Student: The target is the phosphocarrier protein HPr: MVEKNITIANPSGLHTRPAKRIVDVARAFASEITFIKEGRDGSAKNLLKLMKLGITLGNTITVRCEGEDESAALESISAALASLSE

The starting binder is this nanobody: EVQLVESGGGLVQAGGSLRLSCAASGFTSSKLINYWYRQAPGKEREWVAAINFVGRTIYADSVKGRFTISRDNSKNTVYLQMNSLKPEDTAVYYCNVLELLPSGTLDDYWGQGTQVTVSS

A model of the two together, with the target as the first chain:
């Protein structure tokens, strides 16, 4: 299990289009990928659960990855979040 | 400069097979996530298959058991072997690559697409 705290820097946060991008990245990995915000969590592989977390600009979330490719998953999700532009 | 060139599309009868290729050049990182997407007329683009840089493959439910994604690193080419084709597989198929950079960001590249038409 690996995890990292990430502060959301894109203007829209995890609104529909940015969230879809994160889901597509997350689904490419075997590991369980969980976003955690203020005691609530959701799978990064499920668009509706991810959007229900209400993640917006400036929020700090925990990204937790657990599985055979957990380090690659965390690296890739961290990069995807850092690369959101809208 | 990154270039993605799809090939292998065409017209095929239902039950037939096609192999799509995506030849890639210009990447500076070995950490690539390769996707195939497709878009049928009047429909949203949907992902079909992915292969990540640790070798995991994943498929949409609609193509599991019929399609196989693979990568030949010596040729910098990703393939989609499509067997048991159905008319509903008719779409433009797109190669997509996410490149994980040492800077900690992802670059996103798309090919031009290749038409697959499956006749009944």
């Amino acid at each position: 299990m690996v995890e990292k705290n990430i502060t959301i820097a894109n203007p829209s946060g995890l609104h529909t289009r940015p969230a879809k991008r994160i889901v597509d990245v997350a689904r490419a990995f075997a590991s369980e990928i969980t976003f955690i915000k203020e005691g609530r969590d959701g799978s990064a592989k499920n668009l509706l659960k991810l959007m229900k977390l209400g993640i917006t600009l400036g929020n700090t979330i925990t990204v937790r990855c657990e599985g055979e490719d957990e380090s690659a998953a965390l690296e890739s999700i961290s990069a995807a979040l850092a690369s959101l532009s809208e | 400069e990154v270039q993605l060139v799809e090939s292998g599309g065409g017209l095929v009868q239902a039950g037939g097979s096609l192999r799509l290729s995506c030849a890639a050049s210009g990447f500076t990182s070995s950490k690539l996530i390769n996707y195939w997407y497709r878009q049928a007329p009047g429909k949203e683009r949907e992902w079909v298959a992915a292969i990540n840089f640790v070798g995991r493959t994943i498929y949409a439910d609609s193509v599991k058991g019929r399609f196989t994604i693979s990568r030949d690193n010596s040729k910098n080419t990703v393939y989609l072997q499509m067997n048991s084709l159905k008319p509903e597989d008719t779409a433009v198929y797109y190669c997509n690559v996410l490149e994980l950079l040492p800077s900690g960001t992802l670059d996103d590249y798309w090919g031009q697409g290749t038409q697959v038409t499956v006749s009944s």

How does it sit on the target?

Tutor: Every structure and every effect on binding here comes from computation rather than experiment. Numbering runs sequentially along each chain, not by an antibody scheme.

The binder covers a helical face and the adjoining loops. In CDR1, K31 forms a salt bridge with target E75, I33 rests on target F29, and Y35 hydrogen-bonds to target D24, as does framework Y37. In CDR2, N52 and R56 bond to the target backbone from R27 to F29. In CDR3, L106 lies across target A79 and A80, and D108 pairs with target R21.

Student: Say we engineer A50→P/N52→Q/L106→F into the binder. Gain, loss, or no real change?

Tutor: A predicted loss. P50 presses closer to target A28 and F106 reaches target S76, but Q52 trades the bond to the target's A28 backbone for one to D69. Binder R56 also loses its bond to target R27. Those backbone bonds may matter, though no single swap can be blamed.

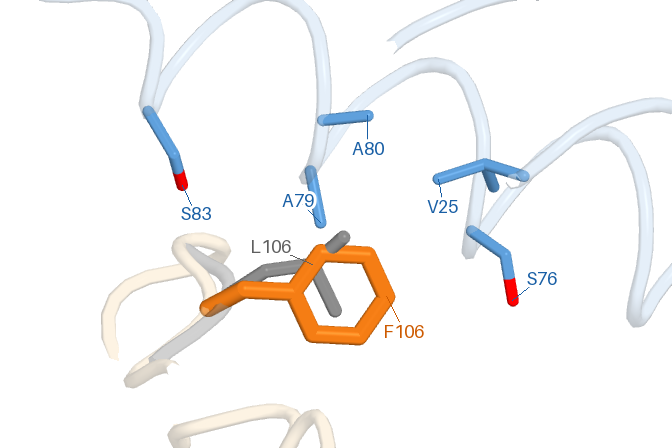
L106→F beside target A79, A80 and S83, with the old side chain gray, the new one orange and target residues blue. Only one of the repeated predictions is pictured each time, with dashes for its possible hydrogen bonds; the discussion ignores those that don't recur across predictions.

Student: K31→Y/R56→G/L100→I: good idea or bad idea for binding?

Tutor: Bad idea; predicted binding drops. Y31 gives up the salt bridge to target E75, and G56 loses arginine's hold on target R27, F29 and A30. I100 shifts from target E75 to S76 and A79, apparently too little compensation.

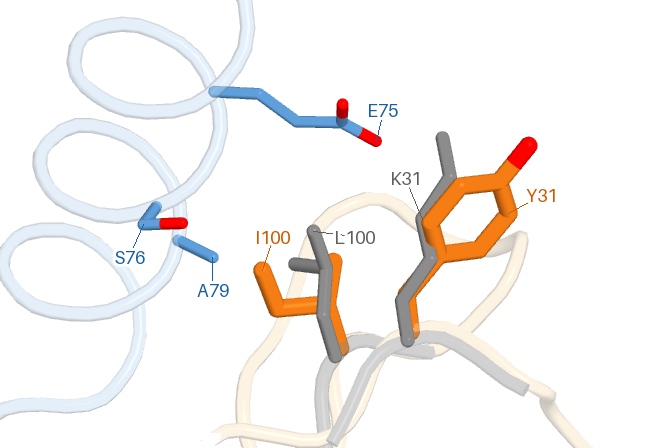
L100→I and K31→Y with target E75, S76 and A79.

Student: How does the N52→K/R56→S/D108→Q mutant compare in affinity with the working design, still our starting sequence?

Tutor: It is predicted to fall far short, with no reliable placement on the target. The original residues supply backbone hydrogen bonds and the salt bridge to target R21, so several anchors may be disturbed at once.

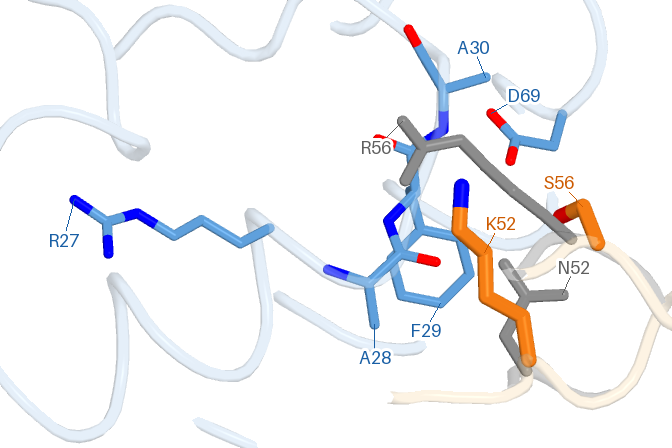
N52→K and R56→S laid onto the earlier design's pose, near target R27 to A30 and D69.

Student: Does N52→L alone favor or disfavor binding?

Tutor: It strongly disfavors predicted binding, and no dependable complex emerges. Leucine is close to asparagine in size, but its side chain cannot bond to the backbone of target A28. That suggests this spot needs a precisely placed polar group.

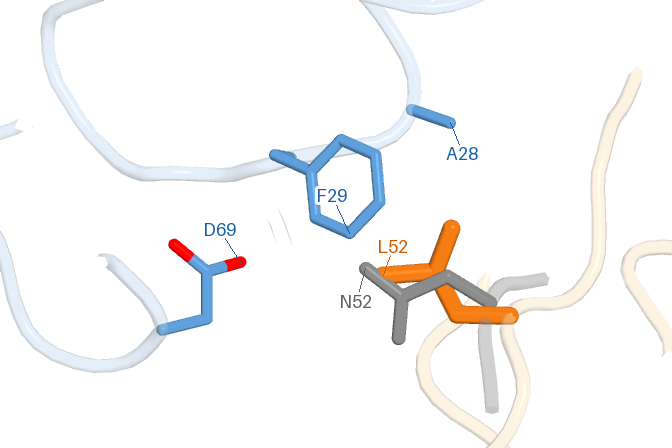
N52→L with target A28, F29 and D69.

Student: If the binder carried V54→F, would binding get stronger?

Tutor: No, it is expected to stay about the same. The ring keeps target D69 and adds A72, and new polar contacts form with target K20 and R21. Binder K31 and N52 lose some packing, perhaps offsetting that. V54 stays.

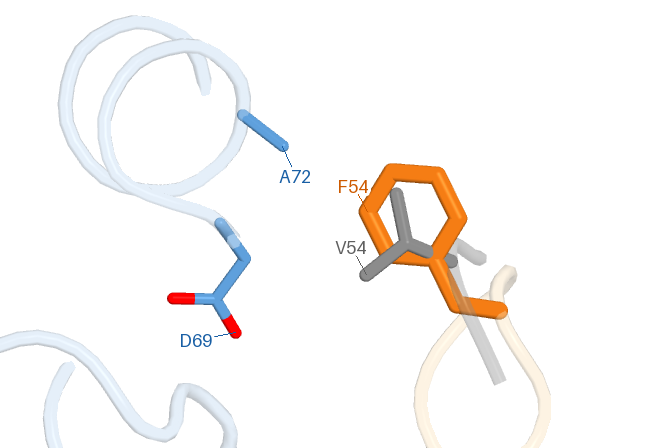
V54→F with target D69 and A72.

Student: Say we introduce I58→E. Gain, loss, or no real change?

Tutor: A computed gain, and this becomes the working design. Glutamate keeps isoleucine's contact with target R27 and adds A28; its negative charge plausibly suits that arginine. Meanwhile binder R56 lets go of the target's R27 backbone and forms a salt bridge with target E68, which may contribute.

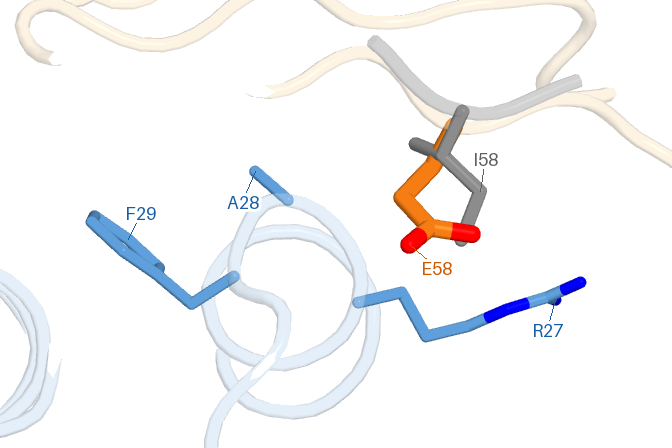
I58→E with target R27, A28 and F29.

Student: L32→Q/N34→Y/R56→N: good idea or bad?

Tutor: Good idea; predicted affinity rises, and all three swaps carry forward. R56 touches target A30 and pairs with E68, whereas the shorter N56 nestles against target E68 and D69, hydrogen-bonding to both. Binder positions 32 and 34 make no lasting target contact before or after, but they could shape CDR1, so N56 cannot take sole credit.

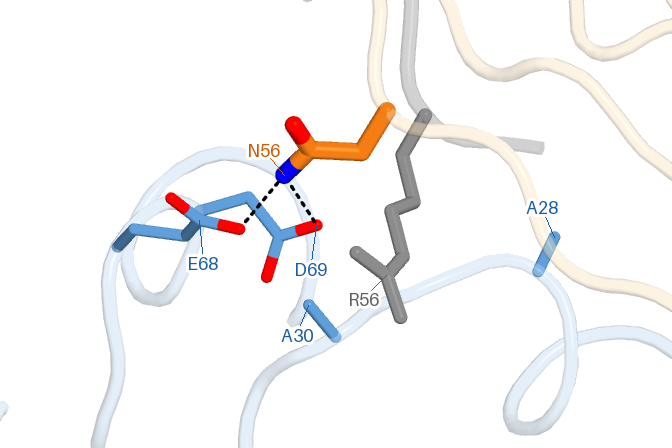
R56→N with target A30, E68 and D69.

Student: How does Y35→E compare with this new working design?

Tutor: It falls far short in predicted affinity and finds no convincing pose. Tyrosine lies against target D24 and A28 and bonds to the D24 backbone. Glutamate would bring a negative charge beside that aspartate, so repulsion is a likely cause.

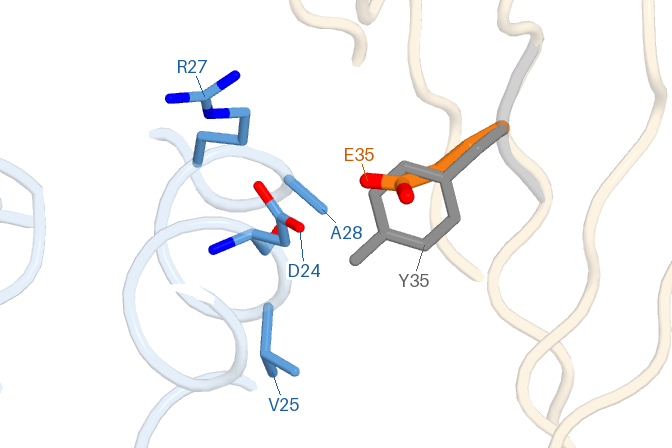
Y35→E laid onto the earlier design's pose, near target D24, V25, R27 and A28.

Student: Does N56→L favor or disfavor binding?

Tutor: It heavily disfavors binding in the prediction. Leucine still touches target E68 and D69, but the hydrogen bonds vanish. Covering acidic residues with a purely nonpolar side chain probably costs them water and offers little back.

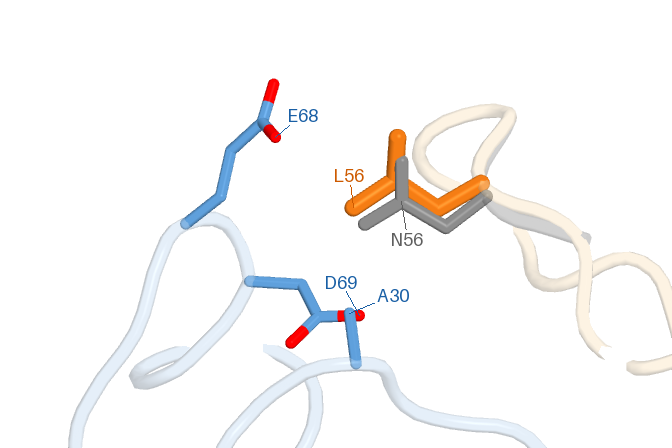
N56→L with target A30, E68 and D69.

Student: If the binder carried Y35→I, would binding strengthen?

Tutor: Yes, it is predicted to, and I35 joins the working design. Isoleucine loses tyrosine's backbone bond and only grazes target D24, but binder framework residues Y37 and W47 now hydrogen-bond to that aspartate, W47 through the target backbone. A smaller, uncharged residue seems to let its neighbors close in.

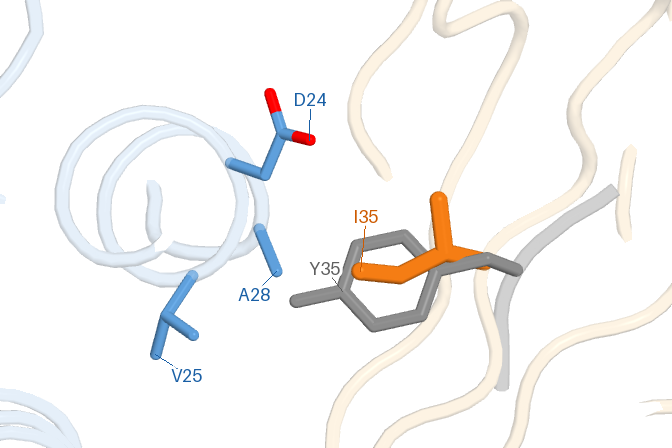
Y35→I with target D24, V25 and A28.

Student: Say we build in N56→Y/L98→D/D108→Q. Gain, loss, or no real change?

Tutor: No real change in computed binding, so none is kept. The salt bridge to target R21 passes from binder position 108 to 98, while Q108 takes over the packing. Y56 leaves target E68 and D69 for A28, F29 and A30. These exchanges may balance, but their separate effects are unknown.

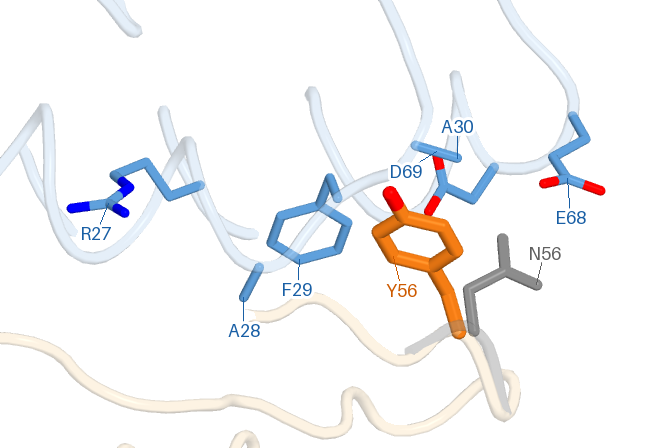
N56→Y with target R27 to A30, E68 and D69.

Student: Is L106→Q a good idea or a bad one?

Tutor: Neither, really. Predicted binding holds steady, and leucine stays. Glutamine likewise covers target A79 and A80 and keeps the bond to target S83. That bond uses the binder's backbone, which may explain the tolerance.

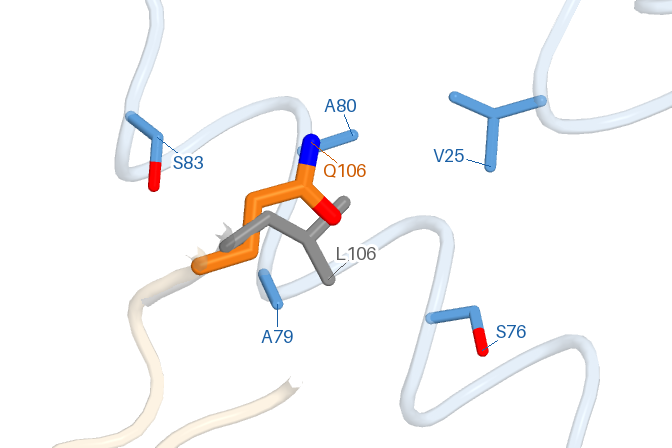
L106→Q with target A79, A80 and S83.

Student: How does the T105→S mutant compare with the working design?

Tutor: It matches it closely in modelled affinity and is not adopted. Both residues merely brush target A79 and S83, so threonine's extra methyl group probably has little to do.

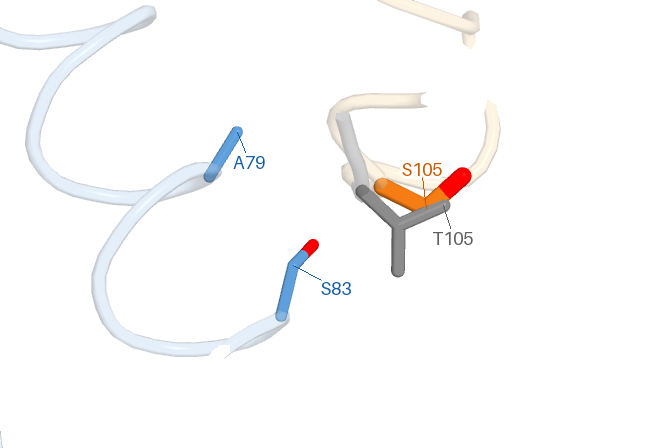
T105→S with target A79 and S83.

Student: Does L106→M favor or disfavor binding?

Tutor: It is predicted to do neither. Flexible methionine preserves leucine's contacts and also reaches target S76, yet the added contact brings no clear benefit. L106 remains.

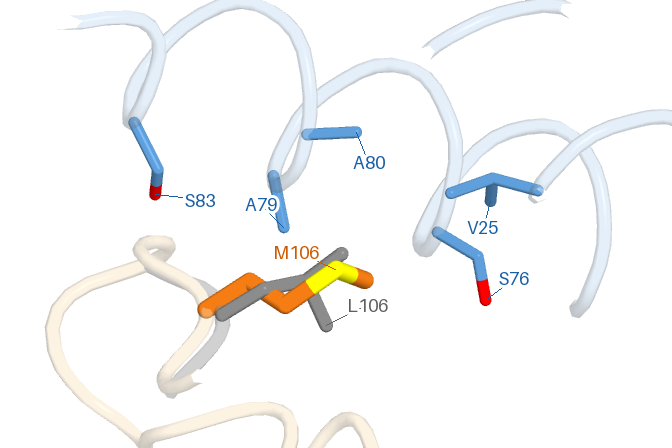
L106→M with target S76, A79, A80 and S83.

Student: With V54→M, would binding get stronger?

Tutor: No, computed binding stays about level, so valine is retained. Methionine keeps the contact with target A72 and extends to D69. As with phenylalanine, there appears to be room for a larger side chain but little reward.

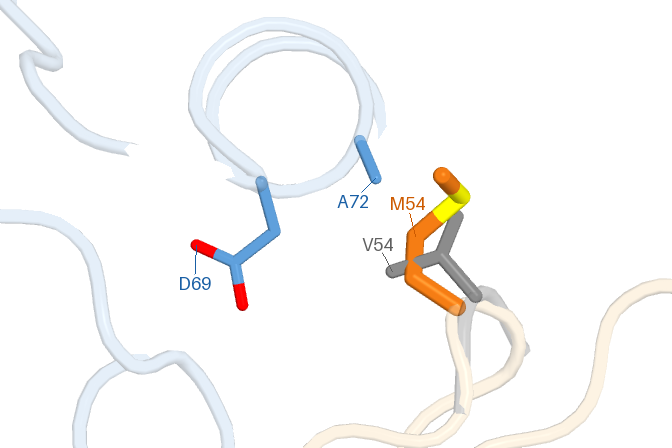
V54→M with target D69 and A72.

Student: Say we make L100→I by itself. Gain, loss, or no real change?

Tutor: No real change is predicted, and L100 stays. Isoleucine still meets target E75 and adds S76 and A79. This hints that the earlier mutant containing it suffers from K31→Y or R56→G, although the surrounding sequence now differs.

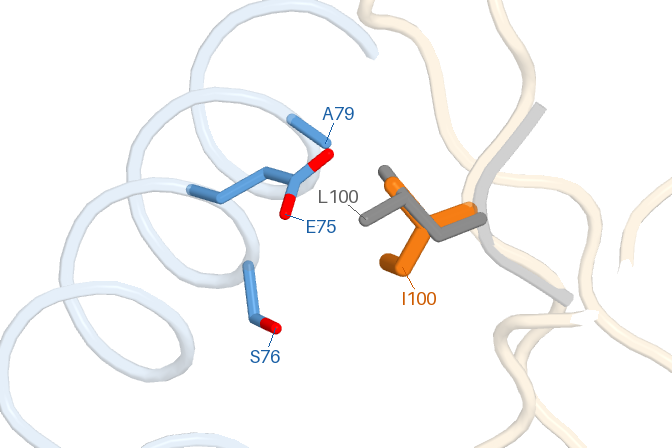
L100→I with target E75, S76 and A79.

Student: N52→F: good idea or bad idea?

Tutor: Bad idea; predicted binding drops sharply, and the binder has no trustworthy placement. In the working design, N52 bonds to the target's A28 backbone and to D69 while touching F29. A phenyl ring can make neither bond and may crowd the site.

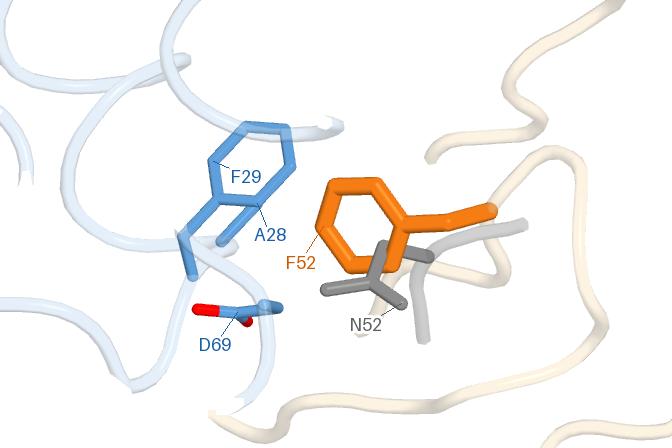
N52→F with target A28, F29 and D69.

Student: How does F53→Y compare with the working design?

Tutor: The two are closely matched in predicted affinity, so F53 stays. Tyrosine still rests on target A72 and adds hydrogen bonds to its backbone and to target E75 and S76. The contacts alone do not explain why that yields no gain.

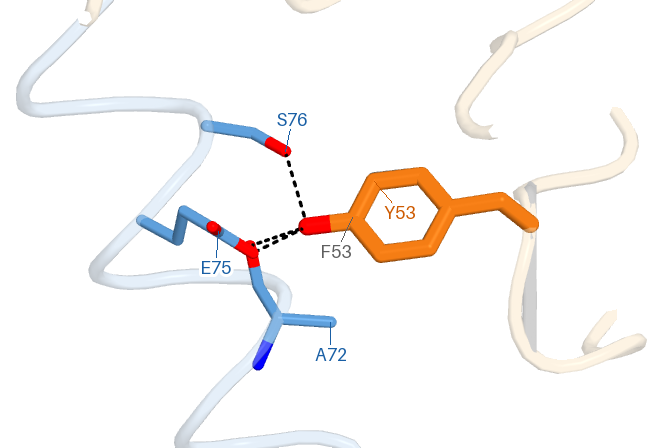
F53→Y with target A72, E75 and S76.

Student: Which design comes out best overall?

Tutor: The one carrying L32→Q/N34→Y/Y35→I/R56→N/I58→E. It has a confidently modelled interface and is predicted to bind far better than the start: EVQLVESGGGLVQAGGSLRLSCAASGFTSSKQIYIWYRQAPGKEREWVAAINFVGNTEYADSVKGRFTISRDNSKNTVYLQMNSLKPEDTAVYYCNVLELLPSGTLDDYWGQGTQVTVSS

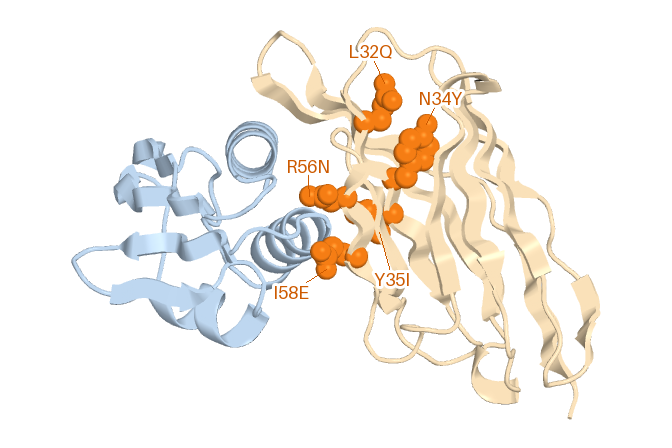
The whole final complex, with the target pale blue, the binder pale orange and side chains that differ from the start as orange spheres.

Student: So what does this target want from a binder?

Tutor: The predictions favor compact polar side chains where CDR2 meets target A28, F29, E68 and D69. Binder N52 is the clearest case, since every mutant replacing it fares worse. Asparagine also suits position 56, though tyrosine is tolerated alongside other swaps, and glutamate suits position 58, beside target R27.

Near target D24, they favor a modest, uncharged residue such as isoleucine at binder position 35, with Y37 and W47 supplying the hydrogen bonds. The best design also keeps K31 opposite target E75 and D108 opposite target R21, though neither salt bridge is tested alone, and an acid at binder position 98 may substitute for D108.

Binder positions 53, 54, 100, 105 and 106 accept the single swaps tried, without predicted benefit from extra contacts. What the predictions most discourage is a hydrophobic or bulky residue at 52, leucine at 56 against the target's acidic loop, and a negative charge at 35.